User: The target is the C-terminal part of a Bacteroidota transcriptional regulatory protein: MQAIARRKFGLREDTVSIGGFVVHLGKRLVTCGEQEIPLSRKEFDMLSYLLMHRNRPLSRIQLYEHVWGDFASEESDSNHIDVHIKNIRKKLGEFADVSWLETVRGIGYKIRAAT

The starting nanobody, numbered sequentially along its chain, is: QVQLVESGGGLVQAGDSLRLSCAASGRTSSSSYMGWFRQALGKEREFVAVITLSDGIEYYTDSVKGRFTISRDNAKNTVYLQMNSLKPEDTAVYYCARRRPGAVGRVSDESNYAYWGQGTQVTVSS

The two are predicted to dock like this:
Amino acid sequence: MQAIARRKFGLREDTVSIGGFVVHLGKRLVTCGEQEIPLSRKEFDMLSYLLMHRNRPLSRIQLYEHVWGDFASEESDSNHIDVHIKNIRKKLGEFADVSWLETVRGIGYKIRAAT
Amino acid sequence: QVQLVESGGGLVQAGDSLRLSCAASGRTSSSSYMGWFRQALGKEREFVAVITLSDGIEYYTDSVKGRFTISRDNAKNTVYLQMNSLKPEDTAVYYCARRRPGAVGRVSDESNYAYWGQGTQVTVSS
Repeated sequence: MQAIARRKFGLREDTVSIGGFVVHLGKRLVTCGEQEIPLSRKEFDMLSYLLMHRNRPLSRIQLYEHVWGDFASEESDSNHIDVHIKNIRKKLGEFADVSWLETVRGIGYKIRAAT
Repeated sequence: QVQLVESGGGLVQAGDSLRLSCAASGRTSSSSYMGWFRQALGKEREFVAVITLSDGIEYYTDSVKGRFTISRDNAKNTVYLQMNSLKPEDTAVYYCARRRPGAVGRVSDESNYAYWGQGTQVTVSS
């Protein structure tokens, strides 16, 4: 699992910049300037998965199955996604705009990034 | 080109409630932050509360958590500060502020705010 995830992200830069933040994939850490912004393991995994698929909407089911490693079976599983997105927005939004983490109505969530 | 107009200040007794309003005019951005700072006589201006206009996320200074609630009405370009259980130490001039687009730094850092209202006095007597 760890080796597979590292190979996927190892084909890219060790860090990814988005909206005033730097996401350190190896360290599993987000920074804004010199400020370190702690995320939970699932919050970081969700952010990383969205970044891997930037500019493409991911459904709540896709996010759940990737981050929890299990099939989504009920609406309450989808509500975990909304809570985690809210927490990510709150933690990062203390330091800079997070409008690039978009809700795509009727579909799910997307990271908007310049191409 | 953003102008902010506060209303709702006044004189109240400890334990009372008061609601402040701040209407923004001019072109606005959905990626901005809008909220309130306050300045008591002889003190530095301090952060009170701010809300993100894009997704409604609220931030508060510790001394007002549980007593003050910030909210927004994007259709009216207005934010509100509901102040409950007011205390004499809440006495201050309350300034509406709007964050500079693209600012990076803590929401409590007033240097990230480019637009300010003239202020509205809130006085809480014991």

Where do they meet?

Model: The site spans the target's helical R89, K90, G93, E94 and F95, and loop residues including Q35 and A96 to V98. All three nanobody CDRs reach it. Nothing here is measured: structures and binding effects alike come from a model.

User: What do the CDR2 changes D55L and E58T do?

Model: D55 grazes target R89 and V98, and E58's backbone hydrogen-bonds to K90. The pair is predicted to be strongly deleterious. No reliable pose emerges, and these contacts do not explain why.

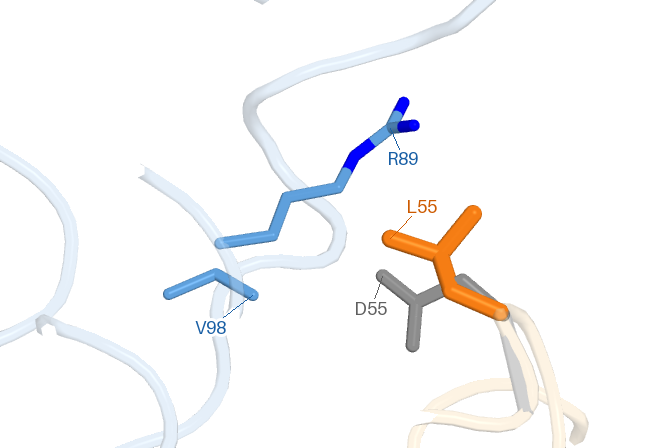
D55L overlaid on the earlier pose near R89 and V98, with old side chains gray, new ones orange and target residues blue. These views use one predicted model apiece and draw its polar contacts as dashes; the description keeps to bonds found in a majority of the models.

User: And I57E with V107K?

Model: I57 packs against target R89 and K90; V107, in CDR3, rests on E94 and pairs backbones with it. The predicted effect is strongly deleterious, leaving placement uncertain. The new charges complement their neighbors, but may not replace hydrophobic packing.

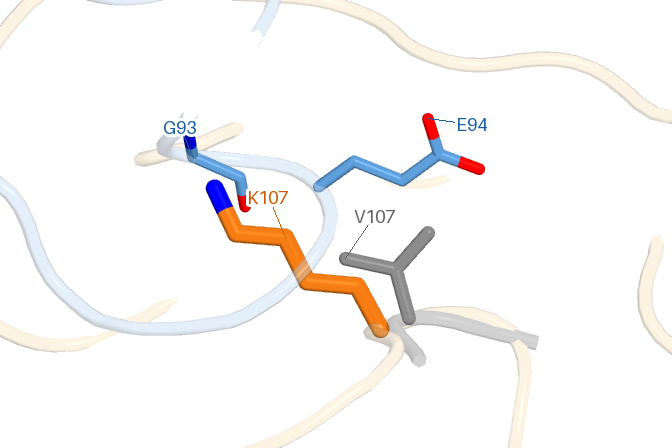
V107K overlaid near target G93 and E94.

User: What about Y59L and G105Q?

Model: Y59 lies against target K90, G93 and E94, hydrogen-bonding to their backbones. G105 pairs backbones with F95. Strongly deleterious is the prediction, with no dependable pose. Leucine lacks the hydroxyl, and glutamine may crowd the backbone pairing.

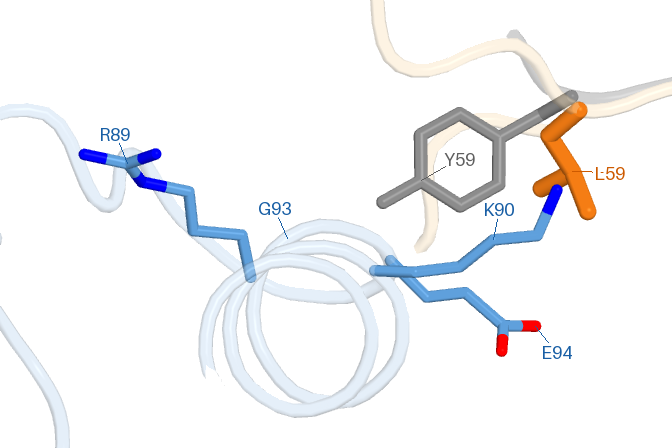
Y59L overlaid near target K90, G93 and E94.

User: Y59I with R106N?

Model: Besides Y59, this replaces R106, which salt-bridges target E94, hydrogen-bonds to Q35 and packs against F95. It is predicted to be strongly deleterious. The pose is unresolved, plausibly because isoleucine offers no side-chain hydrogen bond and asparagine no charge.

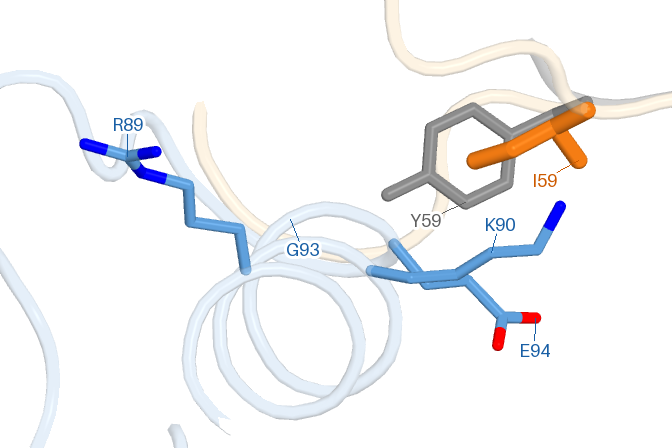
Y59I overlaid near target K90, G93 and E94.

User: V107I alone?

Model: Valine packs and pairs backbones with target E94. The change is predicted to be neutral. Isoleucine keeps both contacts, so the extra carbon seems to fit without helping. The starting nanobody remains the working design.

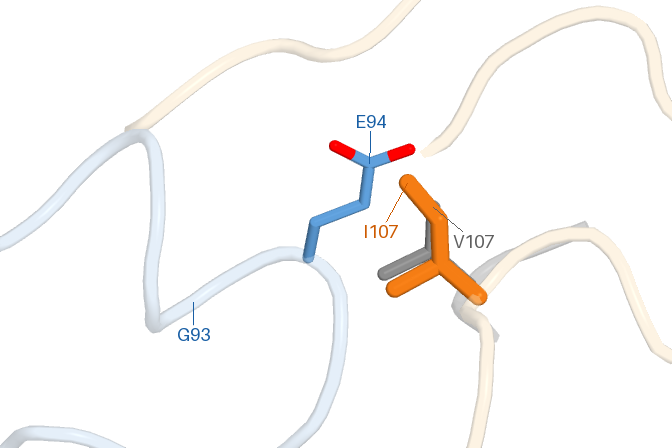
V107I beside target G93 and E94.

User: How about D55N and A103S?

Model: Both sit at the rim, D55 brushing target R89 and V98, and CDR3's A103 brushing F95 and A96. Together they are predicted to be beneficial and enter the working design. Contacts stay equally faint, explaining neither the gain nor which change supplies it.

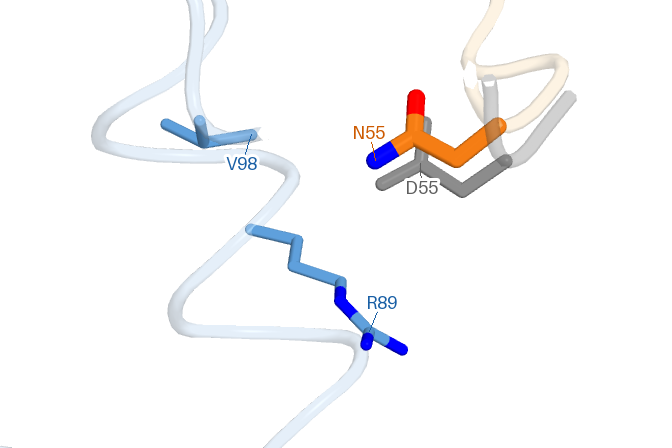
D55N beside target R89 and V98.

User: Y33A with V107P?

Model: Y33, in CDR1, hydrogen-bonds to the backbones of target G93 and A96, packing against both and D97. V107 holds E94. This design comes out strongly deleterious in prediction, without a trustworthy pose. Alanine removes the ring, and proline lacks the backbone NH that pairing may need.

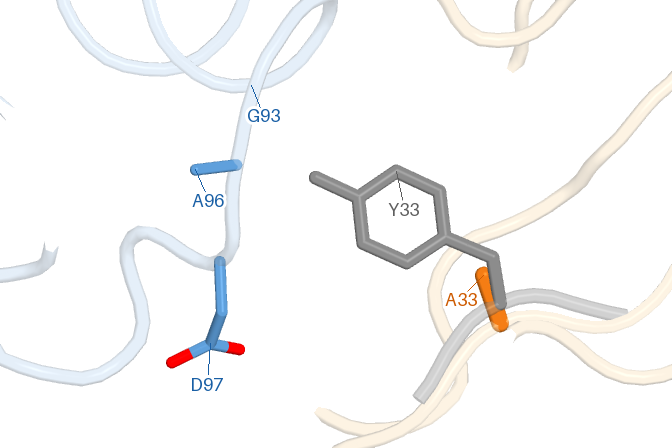
Y33A overlaid near target G93, A96 and D97.

User: And Y33L with S103D?

Model: Y33 has those same contacts, while S103 skims target F95 and A96. The pair is predicted to be strongly deleterious. No convincing complex forms; leucine loses the side-chain hydrogen bonds, and aspartate may be unwelcome near the target's acidic residues.

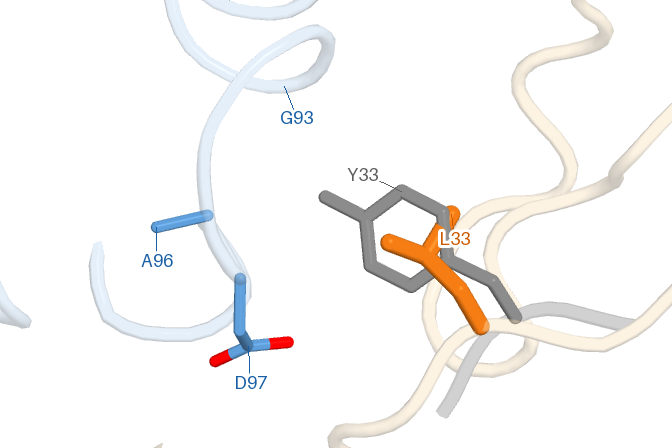
Y33L beside target G93, A96 and D97.

User: What happens with I57L and Y59E?

Model: I57 leans on target R89 and K90, and Y59 on K90, G93 and E94. The model predicts a strongly deleterious effect and cannot settle on a pose. Glutamate may be responsible, trading a ring for negative charge beside E94.

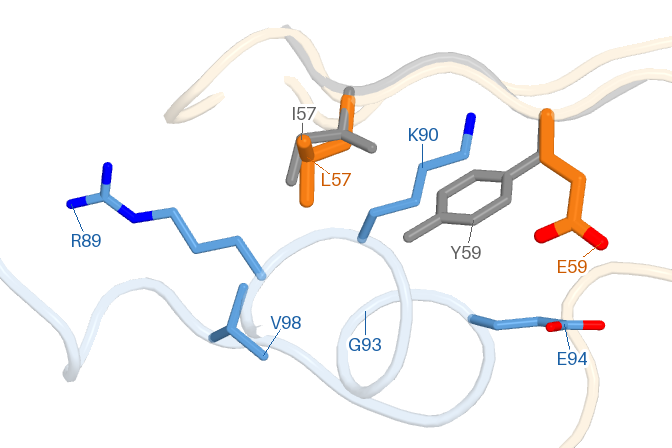
Y59E and I57L overlaid near target R89, K90 and E94.

User: V107L by itself?

Model: Again valine's partner is target E94. This change is predicted to be deleterious. Leucine keeps the local contacts, but binder Y59 loses its hydrogen bond to E94's backbone. Branching next to the backbone, as in valine and isoleucine, probably fits better.

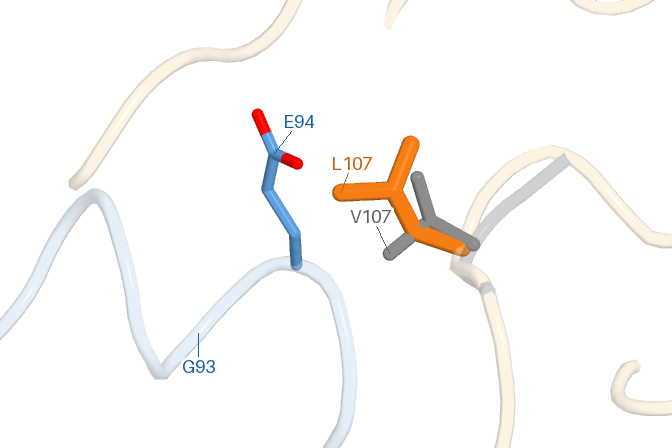
V107L beside target G93 and E94.

User: R106L with V107N?

Model: R106 engages target Q35, E94 and F95, and V107 engages E94. The predicted result is strongly deleterious. L106 packs against E94 and F95, and N107 adds a hydrogen bond to G93's backbone, but losing the salt bridge and Q35 bond likely outweighs that.

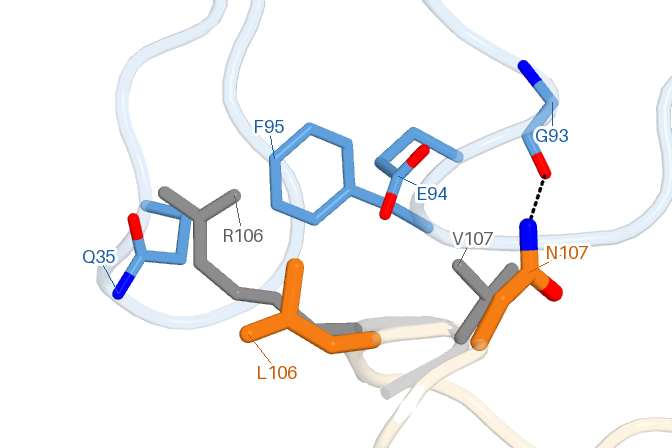
R106L and V107N beside target Q35, G93, E94 and F95.

User: What about I57L with S103K?

Model: I57 contacts target R89 and K90, while S103 lightly meets F95 and A96. This pair is predicted to be beneficial and joins the working design. L57 packs only against R89, and K103 grazes F95. Elsewhere, binder S54 gains a hydrogen bond to target D97, and binder V104 packs against A96. A small repositioning may explain the gain, though neither change is isolated.

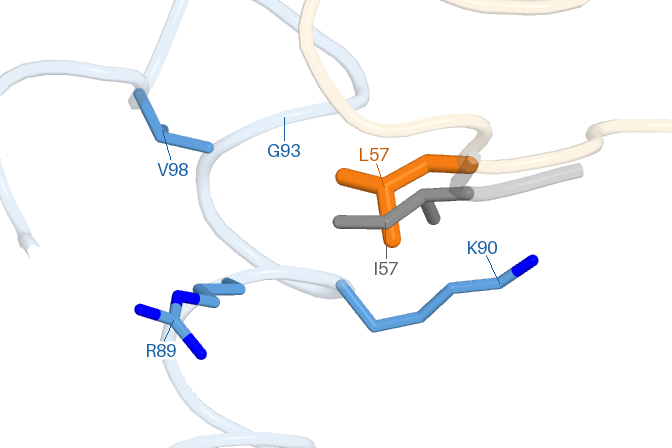
I57L beside target R89 and K90.

User: L57Y and Y59F?

Model: L57 rests on target R89; Y59 now hydrogen-bonds to the K90 and E94 backbones, still covering G93. Predictions rate the pair strongly deleterious, with no credible pose. Either the missing hydroxyl at 59 or the bulk at 57 could be responsible.

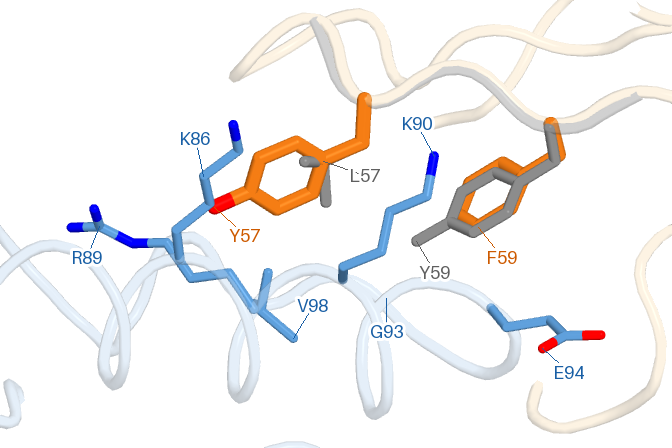
Y59F and L57Y overlaid near target R89, K90 and E94.

User: Y59E with R106E?

Model: Both original residues contact target E94, Y59 through hydrogen bonding and packing, R106 through its salt bridge. The combination is predicted to be strongly deleterious. Placement becomes unreliable, plausibly because two new carboxylates repel E94.

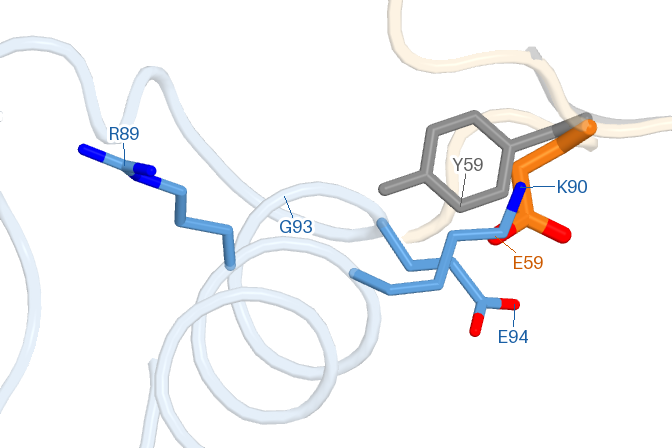
Y59E overlaid near target K90, G93 and E94.

User: N55V and R99W?

Model: N55 just reaches target V98, and CDR3's R99 hydrogen-bonds to F95's backbone. The effect is predicted to be strongly deleterious, leaving no clear pose. Bulky tryptophan probably cannot reproduce arginine's bond, though valine may contribute too.

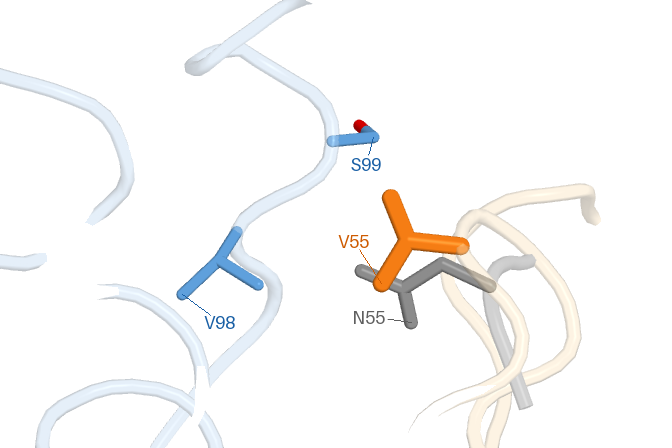
N55V beside target V98 and S99.

User: Y33H alone?

Model: Y33 now packs against target G93, A96 and D97 and hydrogen-bonds to all three backbones. Histidine is predicted to be beneficial, so the working design takes it. It keeps the G93 bond and A96 packing, while binder S32 gains contact with D97. The smaller polar ring may let CDR1 settle closer despite making fewer bonds.

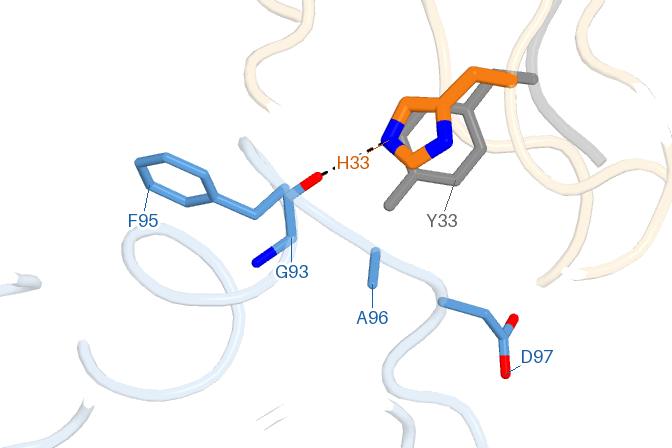
Y33H beside target G93, A96 and D97.

User: G105D with R106S?

Model: G105 pairs backbones with target F95, and R106 holds Q35, E94 and F95. The prediction is strongly deleterious, with the pose undetermined. Serine cannot make the salt bridge, and aspartate may crowd or repel the target.

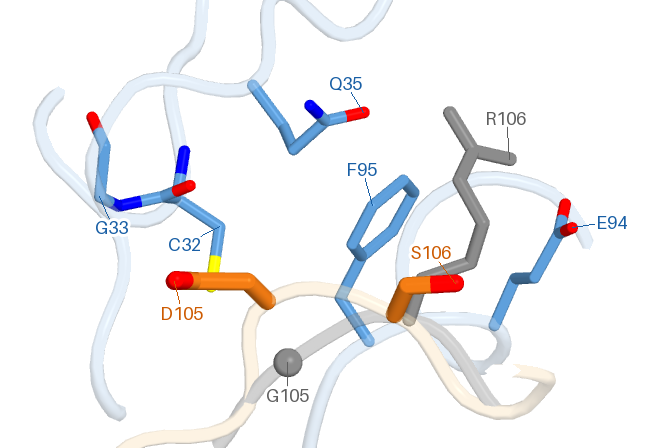
R106S and G105D overlaid near target Q35, E94 and F95.

User: Which design is best overall?

Model: The working design carrying Y33H, D55N, I57L and A103K is predicted to be far better than the start, with a confidently modelled interface: QVQLVESGGGLVQAGDSLRLSCAASGRTSSSSHMGWFRQALGKEREFVAVITLSNGLEYYTDSVKGRFTISRDNAKNTVYLQMNSLKPEDTAVYYCARRRPGKVGRVSDESNYAYWGQGTQVTVSS

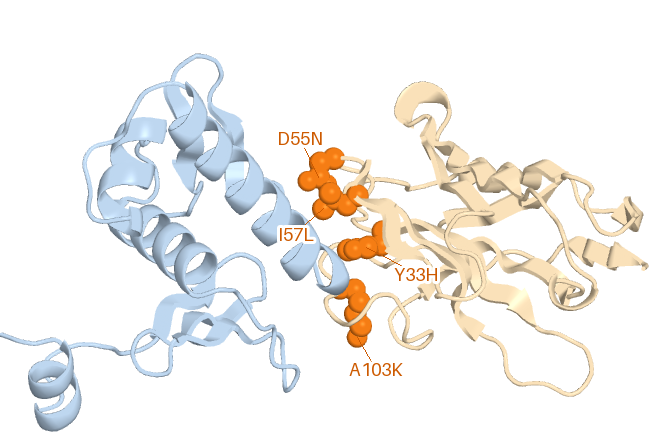
The final complex, with the target pale blue, the binder pale orange and changed side chains as orange spheres.

User: What does this target want from a binder?

Model: The predictions favor hydrogen bonds to the exposed backbone from target K90 to F95. On the binder, that means tyrosine at 59, arginine at 99, and backbone pairing through G105 and V107, with R106 supplying positive charge for target E94. Evidence for keeping 59, 99, 105 and 106 comes only from paired changes.

They also favor a compact polar ring at binder position 33, an aliphatic side chain at 57, and valine or isoleucine at 107. Rim positions 55 and 103 accommodate asparagine and lysine. They disfavor leucine at 107 and, less certainly, acids near target E94, side chains at 105, and nonpolar replacements for the hydrogen-bonding residues.